Side-chain changes in a minibinder against an S4 domain-containing protein

The target was an RNA-binding S4 domain-containing protein from Chromatiales.

Target sequence: MKKRPEKSPSQATSPQPDSQRLDTWLWAARFFKTRQLASAAIDGGKIELNGQTVGKRGKAIRPGDRLTIGKAGMRFVVDVEGLNPKRGPASEAQALYRETPESIEQRRLVAEQRRAERELNPHHKPAKQARALLRALRGKSF

Starting minibinder, 69 residues: SEEAKRAMDELLEKYIELAEYMEKNGKSDEDMNKLLAYYLELKKMMREVGVSKSLIKYFEEIWEFLMGN

Folding the sequences together gives this model.
């Protein structure tokens, strides 16, 4: 019989913690598909907490904090509404935050601009761009 | 150095091959994390060998587009 270690009674009755690691929250809220991507975004200066850039992936956040999240050339400005150590379905993830109306509108405008740009250049694909970069680098002697 | 540039070119080819595979077959978590590792190392190598800031920024834009879709 394989039984998980019995947890202490305090853990079994404890409420959710008052704070959570930023990298785990970003992943749980579905801003990044993997924890490593979330960590890289933090390390890359893509995340602001209450107006200040965060460089520590383990920075604690709590409900009521405001995050500015840079991903894919877009900015999400959200208020933290809840915490979750697990990545659930999209509906549970969306309950963790409330995006500001201004953020929603700005993302819509950026998405429209990008769609228009792809229609002007319909064969523009990331892997082809990367091969163009490789060709450019090979054309330069170091 | 020539060795550094050769190593960078080889890793960039691996990055491209993985990116092409992911475009055709979908983006698994494992593949995304592997591509991230290549991306971070490539940026370091590009700075070390003296790749222009504009080309490094272009590479960063490619990454953002690839991982944002």
């Amino acid at each position: 019989m394989k039984k998980r270690p019995e947890k202490s009674p305090s853990q079994a009755t404890s409420p959710q913690p008052d704070s959570q690691r930023l990298d785990t929250w970003l992943w749980a809220a579905r801003f990044f598909k993997t924890r490593q991507l979330a960590s890289a975004a933090i390390d890359g200066g893509k995340i602001e907490l209450n107006g200040q850039t965060v460089g520590k992936r383990g920075k604690a956040i709590r409900p009521g904090d405001r995050l500015t999240i840079g991903k894919a050339g877009m900015r999400f400005v959200v208020d933290v509404e809840g915490l979750n150590p697990k990545r659930g379905p999209a509906s549970e993830a969306q309950a963790l935050y409330r995006e500001t109306p201004e953020s929603i509108e700005q993302r819509r405008l950026v998405a429209e601009q990008r769609r228009a740009e792809r229609e002007l250049n319909p064969h523009h694909k990331p892997a082809k761009q990367a091969r163009a970069l490789l060709r450019a680098l090979r054309g330069k002697s170091f | 150095s020539e060795e550094a540039k050769r190593a960078m070119d080889e890793l960039l080819e691996k990055y491209i091959e993985l990116a092409e595979y992911m475009e055709k077959n979908g983006k698994s978590d494992e593949d995304m994390n592997k591509l991230l590792a290549y991306y971070l190392e490539l940026k370091k190598m590009m700075r070390e060998v003296g790749v222009s800031k504009s080309l490094i920024k272009y590479f960063e834009e490619i990454w953002e587009f690839l991982m944002g879709n």

All structures and binding effects here were computed, and would need confirming by experiment.

The first trial made the change L36P, which was predicted to strongly disfavor complex formation relative to the starting design. In the binder's second helix, L36 had rested against target Q36, L37 and A40. The variant could not be placed reliably on the target. Proline probably disrupted the helix as well as removing the leucine's nonpolar surface. The starting design remained the incumbent.

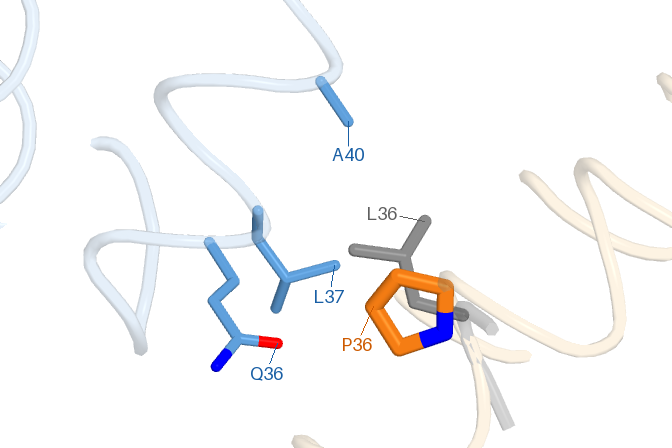
L36P laid onto the earlier pose, with the old side chain gray, the new one orange, and target Q36, L37 and A40 blue. The close-ups each come from a single predicted structure, whose polar contacts are dashed; the text goes by what most predictions agree on, which may be fewer bonds.

With E23W, the modelled association deteriorated sharply. Binder E23, in the first helix, had hydrogen-bonded to the backbone of target A127. Tryptophan cannot accept a hydrogen bond as a carboxylate does, and is much bulkier. Either could have mattered, but there was no trustworthy pose to distinguish them.

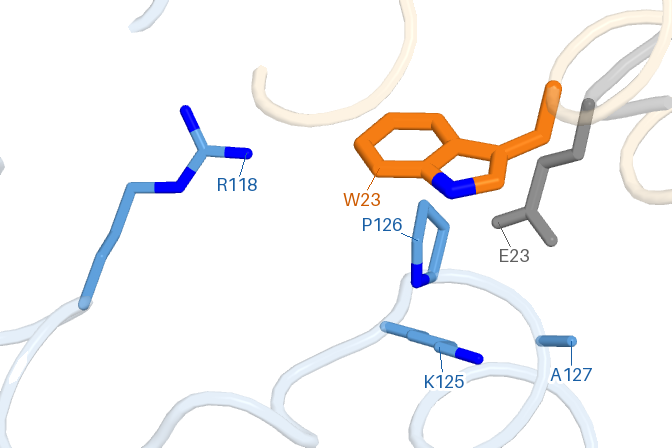
E23W beside target R118, K125, P126 and A127.

Grafting D29E onto the incumbent improved its predicted grip, and the change was kept. This second-helix position touched target T34 before and after, so the extra methylene may simply have let the acid sit more comfortably. Elsewhere, binder E23 settled against target A127, while binder D9 left target L134.

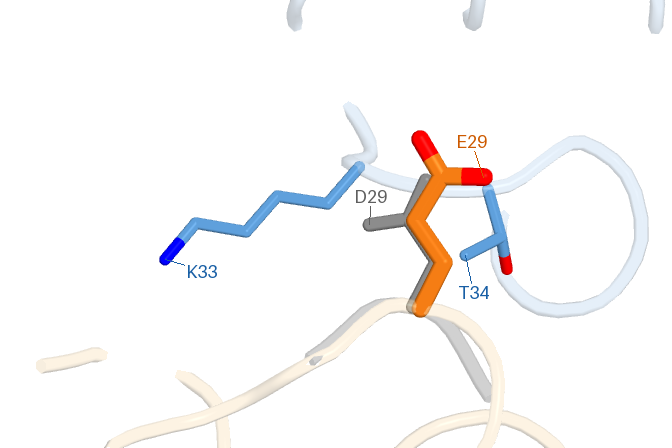
D29E with target K33 and T34.

Relative to that incumbent, G68Y was predicted to favor complex formation, and it too was carried forward. At the end of the binder's third helix, glycine had only grazed target A72. Tyrosine lay against both F32 and A72 of the target, suggesting that it covered a nonpolar patch that glycine had left unused.

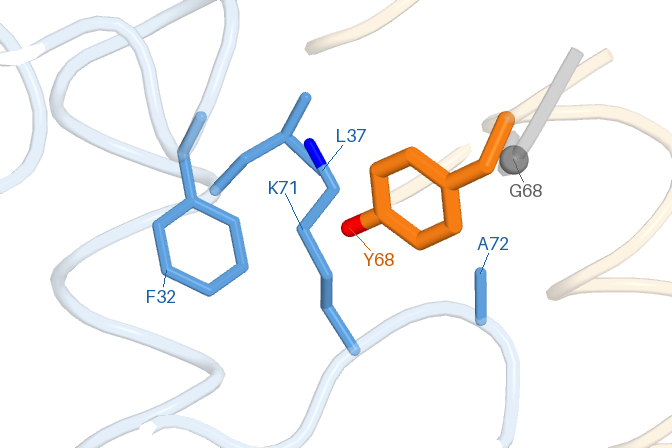
G68Y among target F32, L37, K71 and A72.

With L36V, the computed association weakened. Valine still met target Q36 and L37 but fell short of A40, which binder L40 contacted instead. Hydrogen bonds from binder N33 to target Q36 and from binder E64 to the backbone of target A72 also disappeared. Leucine's longer reach and greater ease in a helix probably suited this site better.

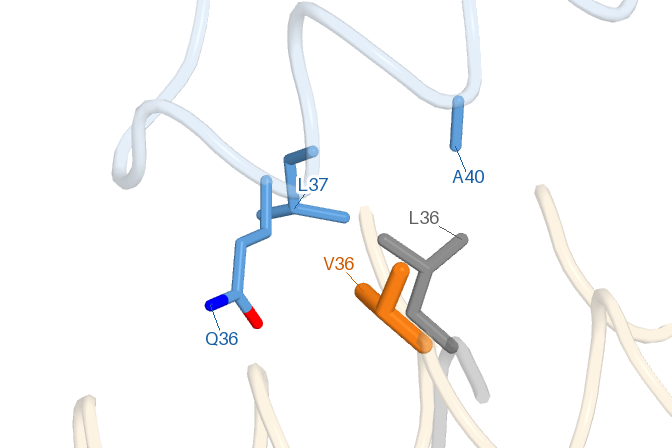
L36V facing target Q36, L37 and A40.

Putting Y68I into the incumbent loosened its predicted hold. Isoleucine kept the contact with target A72 but lost target F32, and binder E23 no longer lay against target A127. Being hydrophobic was apparently not enough at position 68, where shape and reach also seemed to count. Tyrosine stayed.

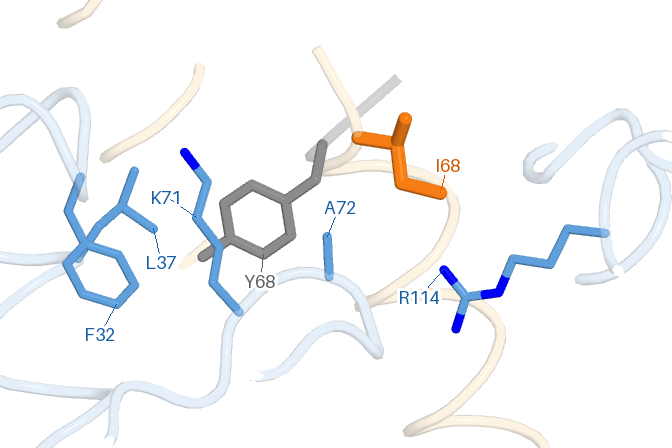
Y68I with target F32, L37, K71 and A72.

The change I16T left predicted complex formation about where it was, and was not adopted. In the binder's first helix, I16 had nestled against target A130, R131 and L134, whereas the smaller, polar threonine touched only R131. Binder Y68 also lost target F32. The contacts did not explain why these losses cost so little.

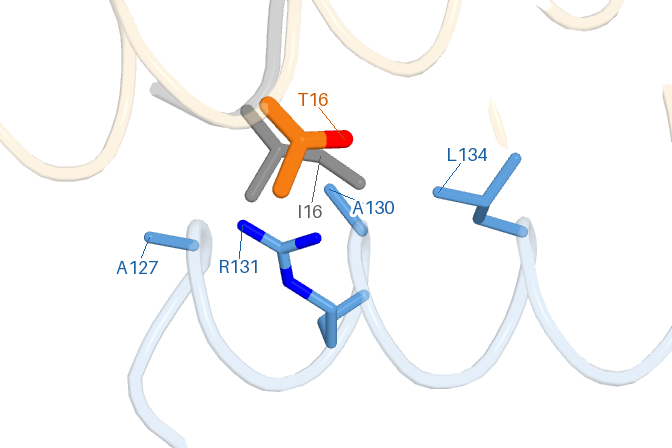
I16T opposite target A127, A130, R131 and L134.

With N33H, L36W, L55I and F65T together, the modelled association fell off steeply. In the second helix, binder N33 had hydrogen-bonded to target T34 and Q36, next to the patch covered by binder L36. In the third, binder L55 and F65 had leaned on target L133 and P126, respectively. No dependable pose emerged. Crowding by the tryptophan was plausible, but no single change could be blamed.

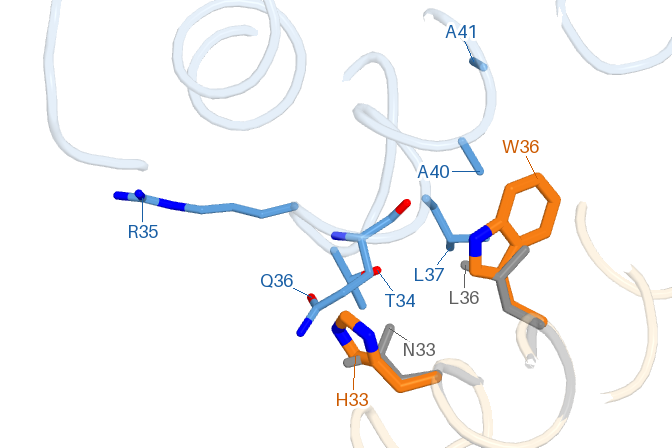
L36W and N33H laid onto the earlier pose, near target T34, Q36, L37 and A40.

Grafting Y15M, E20Q, L55F and M67E onto the incumbent greatly loosened its predicted grip. Binder F55 extended beyond target L133 to A136, L137 and K140, but Q20 gave up the salt bridge to target R131, and E67 lost methionine's contact with target L37. Binder position 15, already marginal, had no consistent partner, and binder E23 lost its backbone bond to target A127. The losses presumably outweighed the added packing, though the changes were not separated.

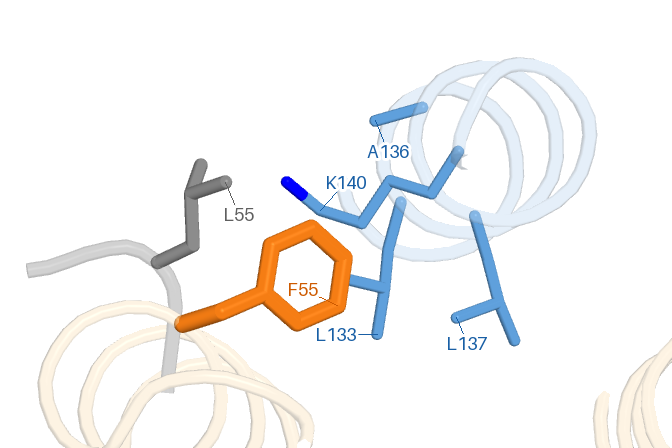
L55F alongside target L133, A136, L137 and K140.

Relative to the incumbent, D9L was computed to favor complex formation, and it was retained. In the first helix, the aspartate had by now formed a salt bridge with target R138. Leucine gave that up but still lay along R138 and added target L134 and L137, while binder K5 gained packing and a backbone hydrogen bond with R138. Covering the target's leucines was probably worth more than an ion pair that had to compete with water.

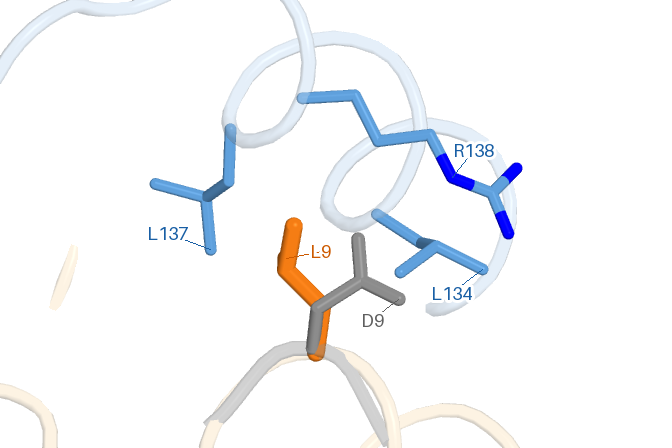
D9L with target L134, L137 and R138.

With N33D, the predicted association deteriorated markedly. Aspartate preserved the packing against target T34 and Q36 and the hydrogen bond to T34, but not the bond to Q36. The two side chains are nearly the same shape, so the likely cost lay in losing the amide donor or in bringing a charge into the interface.

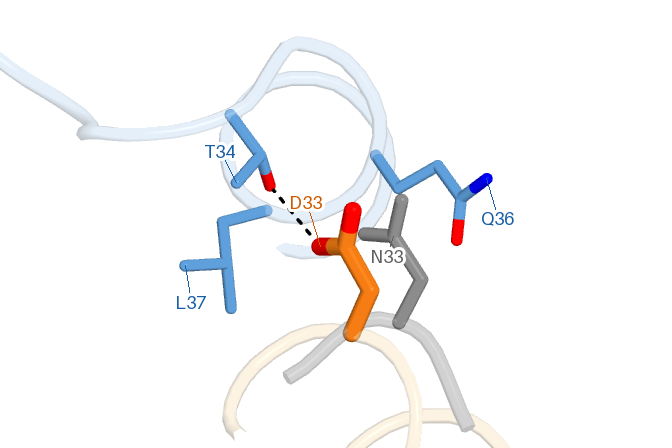
N33D next to target T34, Q36 and L37.

Introducing Y58K, W63F, F65E and Y68L, all in the third helix, tightened the modelled grip and gave a new incumbent. Binder E65 stayed against target P126 and added hydrogen bonds to H123 and Q129, which phenylalanine could not offer. Binder L68 contacted target F32, L37 and K71, with a backbone hydrogen bond to K71. Binder F63 kept tryptophan's contact with target L37, while K58 had no steady partner where tyrosine had been peripheral. Binder E64 also gained a salt bridge to target K46 and binder M32 reached target T34, although binder K27 came near the like-charged target K33. The credit belonged to the set as a whole.

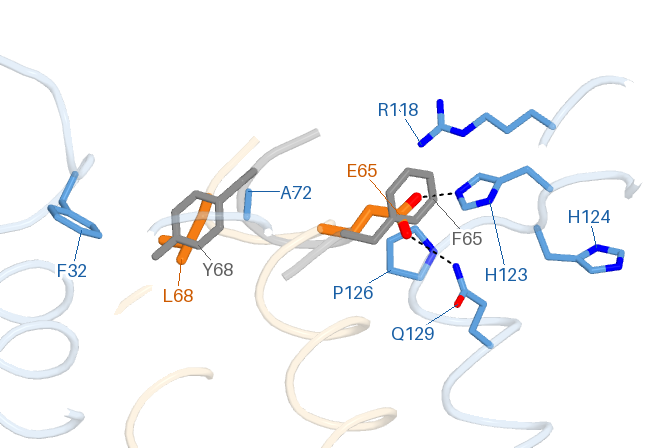
Y68L and F65E with target F32, A72, H123, P126 and Q129.

Against this incumbent, E29H was predicted to strongly disfavor complex formation. Histidine still touched target T34, but neighboring binder M32 no longer did. That small difference hardly accounted for so large an effect. Removing a negative charge near target K33 may have contributed.

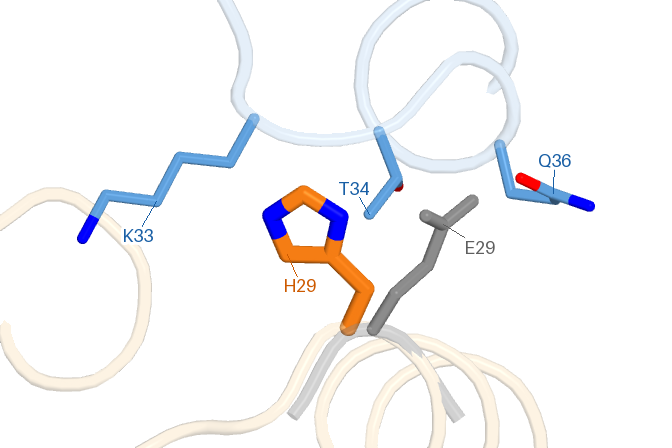
E29H near target K33, T34 and Q36.

With M32Q, the computed association became far poorer. In the second helix, methionine had spanned target K33 and T34, while glutamine kept only K33. Binder E29 and N33 also came away from T34, and the hydrogen bond from N33 to that threonine was lost. The flexible, nonpolar methionine seemed to help seat this whole stretch against the target loop.

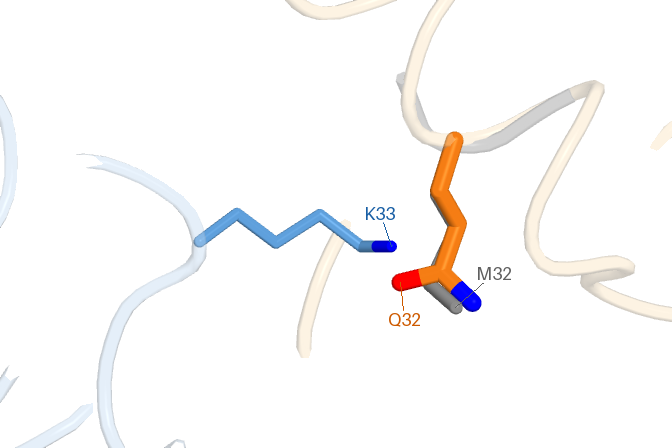
M32Q beside target K33, with the old binder laid onto the new pose.

Making the reversion E29D greatly weakened the incumbent's predicted grip. Aspartate still met target T34, but binder M32 lost that residue and binder L68 traded target F32 for A72. Relief of the like-charge approach between binder K27 and target K33 did not compensate. Taken with the earlier changes here, this suggested that charge alone was insufficient and glutamate's length mattered.

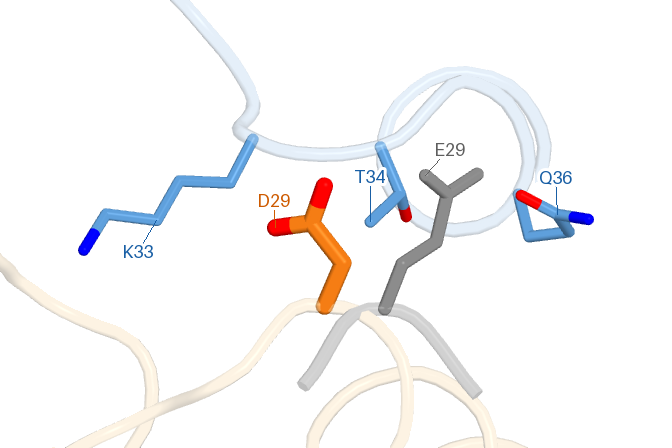
E29D with target K33, T34 and Q36.

Relative to the incumbent, E65S was expected to disfavor complex formation by a wide margin. Serine only brushed target P126 and made no hydrogen bond to H123 or Q129, while binder L68 shifted its packing from target K71 to A72. Although polar, serine was probably too short to reach glutamate's partners.

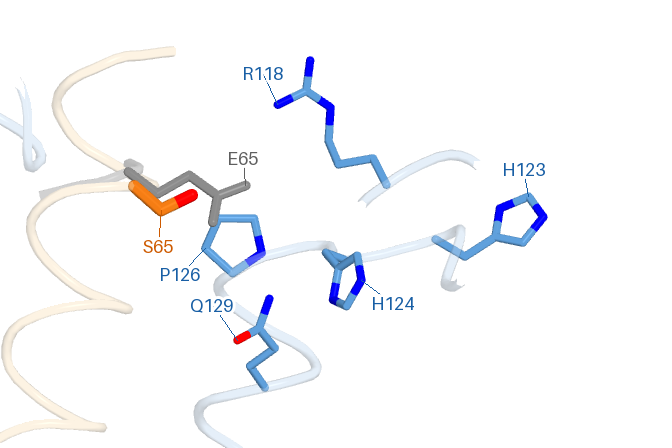
E65S among target H123, H124, P126 and Q129.

With I16V, the modelled association declined. Valine retained isoleucine's contacts with target A130, R131 and L134, but along the helix binder K5 let go of target R138, and binder L9 lost target L134 as binder E13 gained it. A subtle repositioning of the helix was possible. Lost bulk alone was a poor explanation, since threonine had been tolerated in an earlier background.

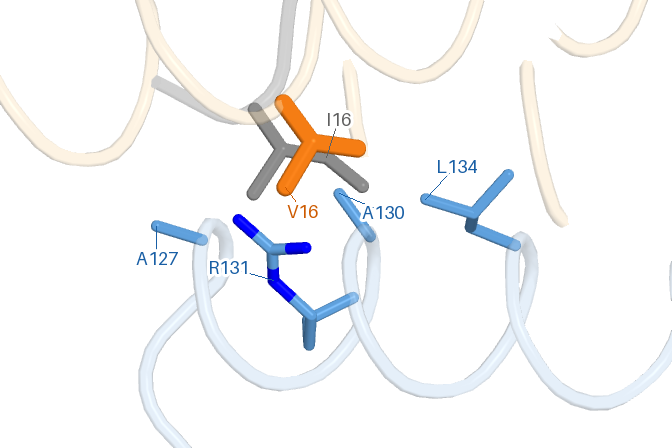
I16V facing target A127, A130, R131 and L134.

Grafting F63Y onto the incumbent loosened its computed grip. Phenylalanine had sat against target L37, whereas tyrosine scarcely reached it, and a new contact between binder L68 and target A72 did not make up the difference. The added hydroxyl may have displaced the ring from a nonpolar setting.

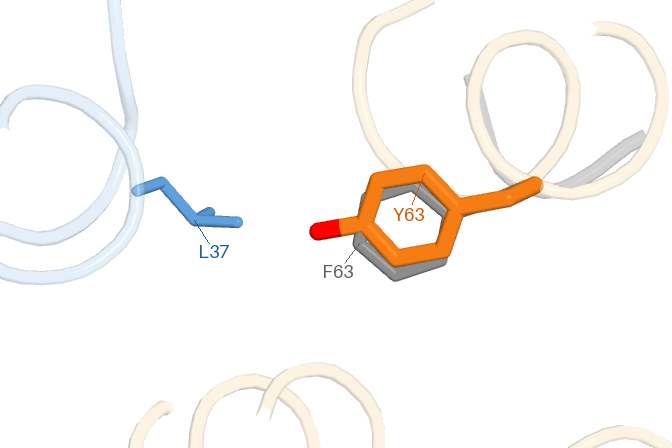
F63Y with target L37.

The change F63L was predicted to disfavor complex formation severely. Leucine made no lasting contact with the target, and the effects spread: binder E65 lost its hydrogen bond to target Q129, while binder K5 and L55 lost packing against target R138 and K140, respectively. An aromatic ring here probably helped both to reach target L37 and to position the third helix.

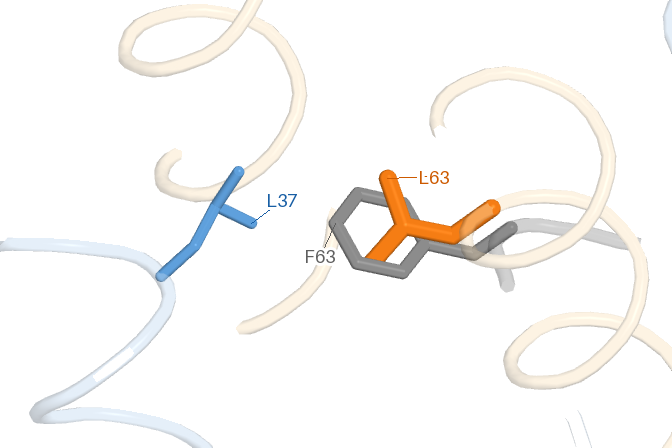
F63L beside target L37.

The best design overall was therefore the one from the twelfth trial, carrying D9L, D29E, Y58K, W63F, F65E and G68L relative to the start. It was predicted to bind far better than the starting design, with a confidently modelled interface.

Final sequence: SEEAKRAMLELLEKYIELAEYMEKNGKSEEDMNKLLAYYLELKKMMREVGVSKSLIKKFEEIFEELMLN

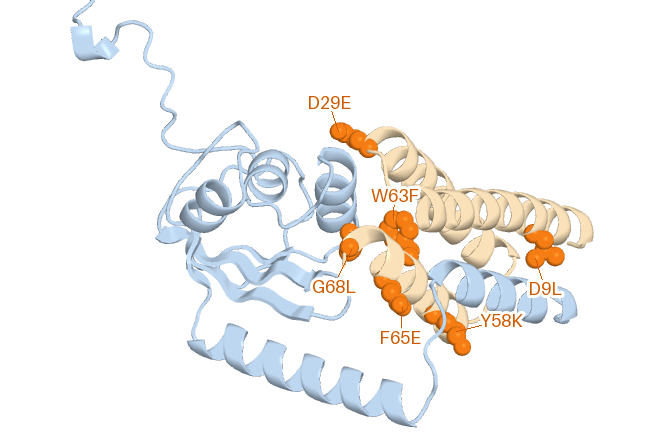
The whole final complex, with the target pale blue, the binder pale orange, and side chains that differ from the start as orange spheres.

Taken together, the predictions favored a binder that covered two nonpolar regions of the target and edged them with well-fitted polar groups. Along the target helix bearing A130, L133, L134 and L137, that meant leucine rather than aspartate at binder position 9, accompanied in the model by binder L12, I16, L55, F59 and I62. Binder position 16 tolerated threonine but did less well with valine. Around this patch the favored design used glutamates: binder E13 and E20 paired with target R131, E23 bonded to the backbone of target A127, and E65 reached target H123 and Q129.

Around target F32, T34, Q36 and L37, the predictions favored a binder with glutamate at 29, methionine at 32, a neutral amide at 33, leucine at 36, an aromatic ring without a hydroxyl at 63, and a side chain at 68 able to reach target F32, as leucine and tyrosine did. They argued against proline or valine at binder position 36, tryptophan at 23, shorter side chains at 29 and 65, added polarity at 32, a negative charge at 33, and removal of the ring at 63.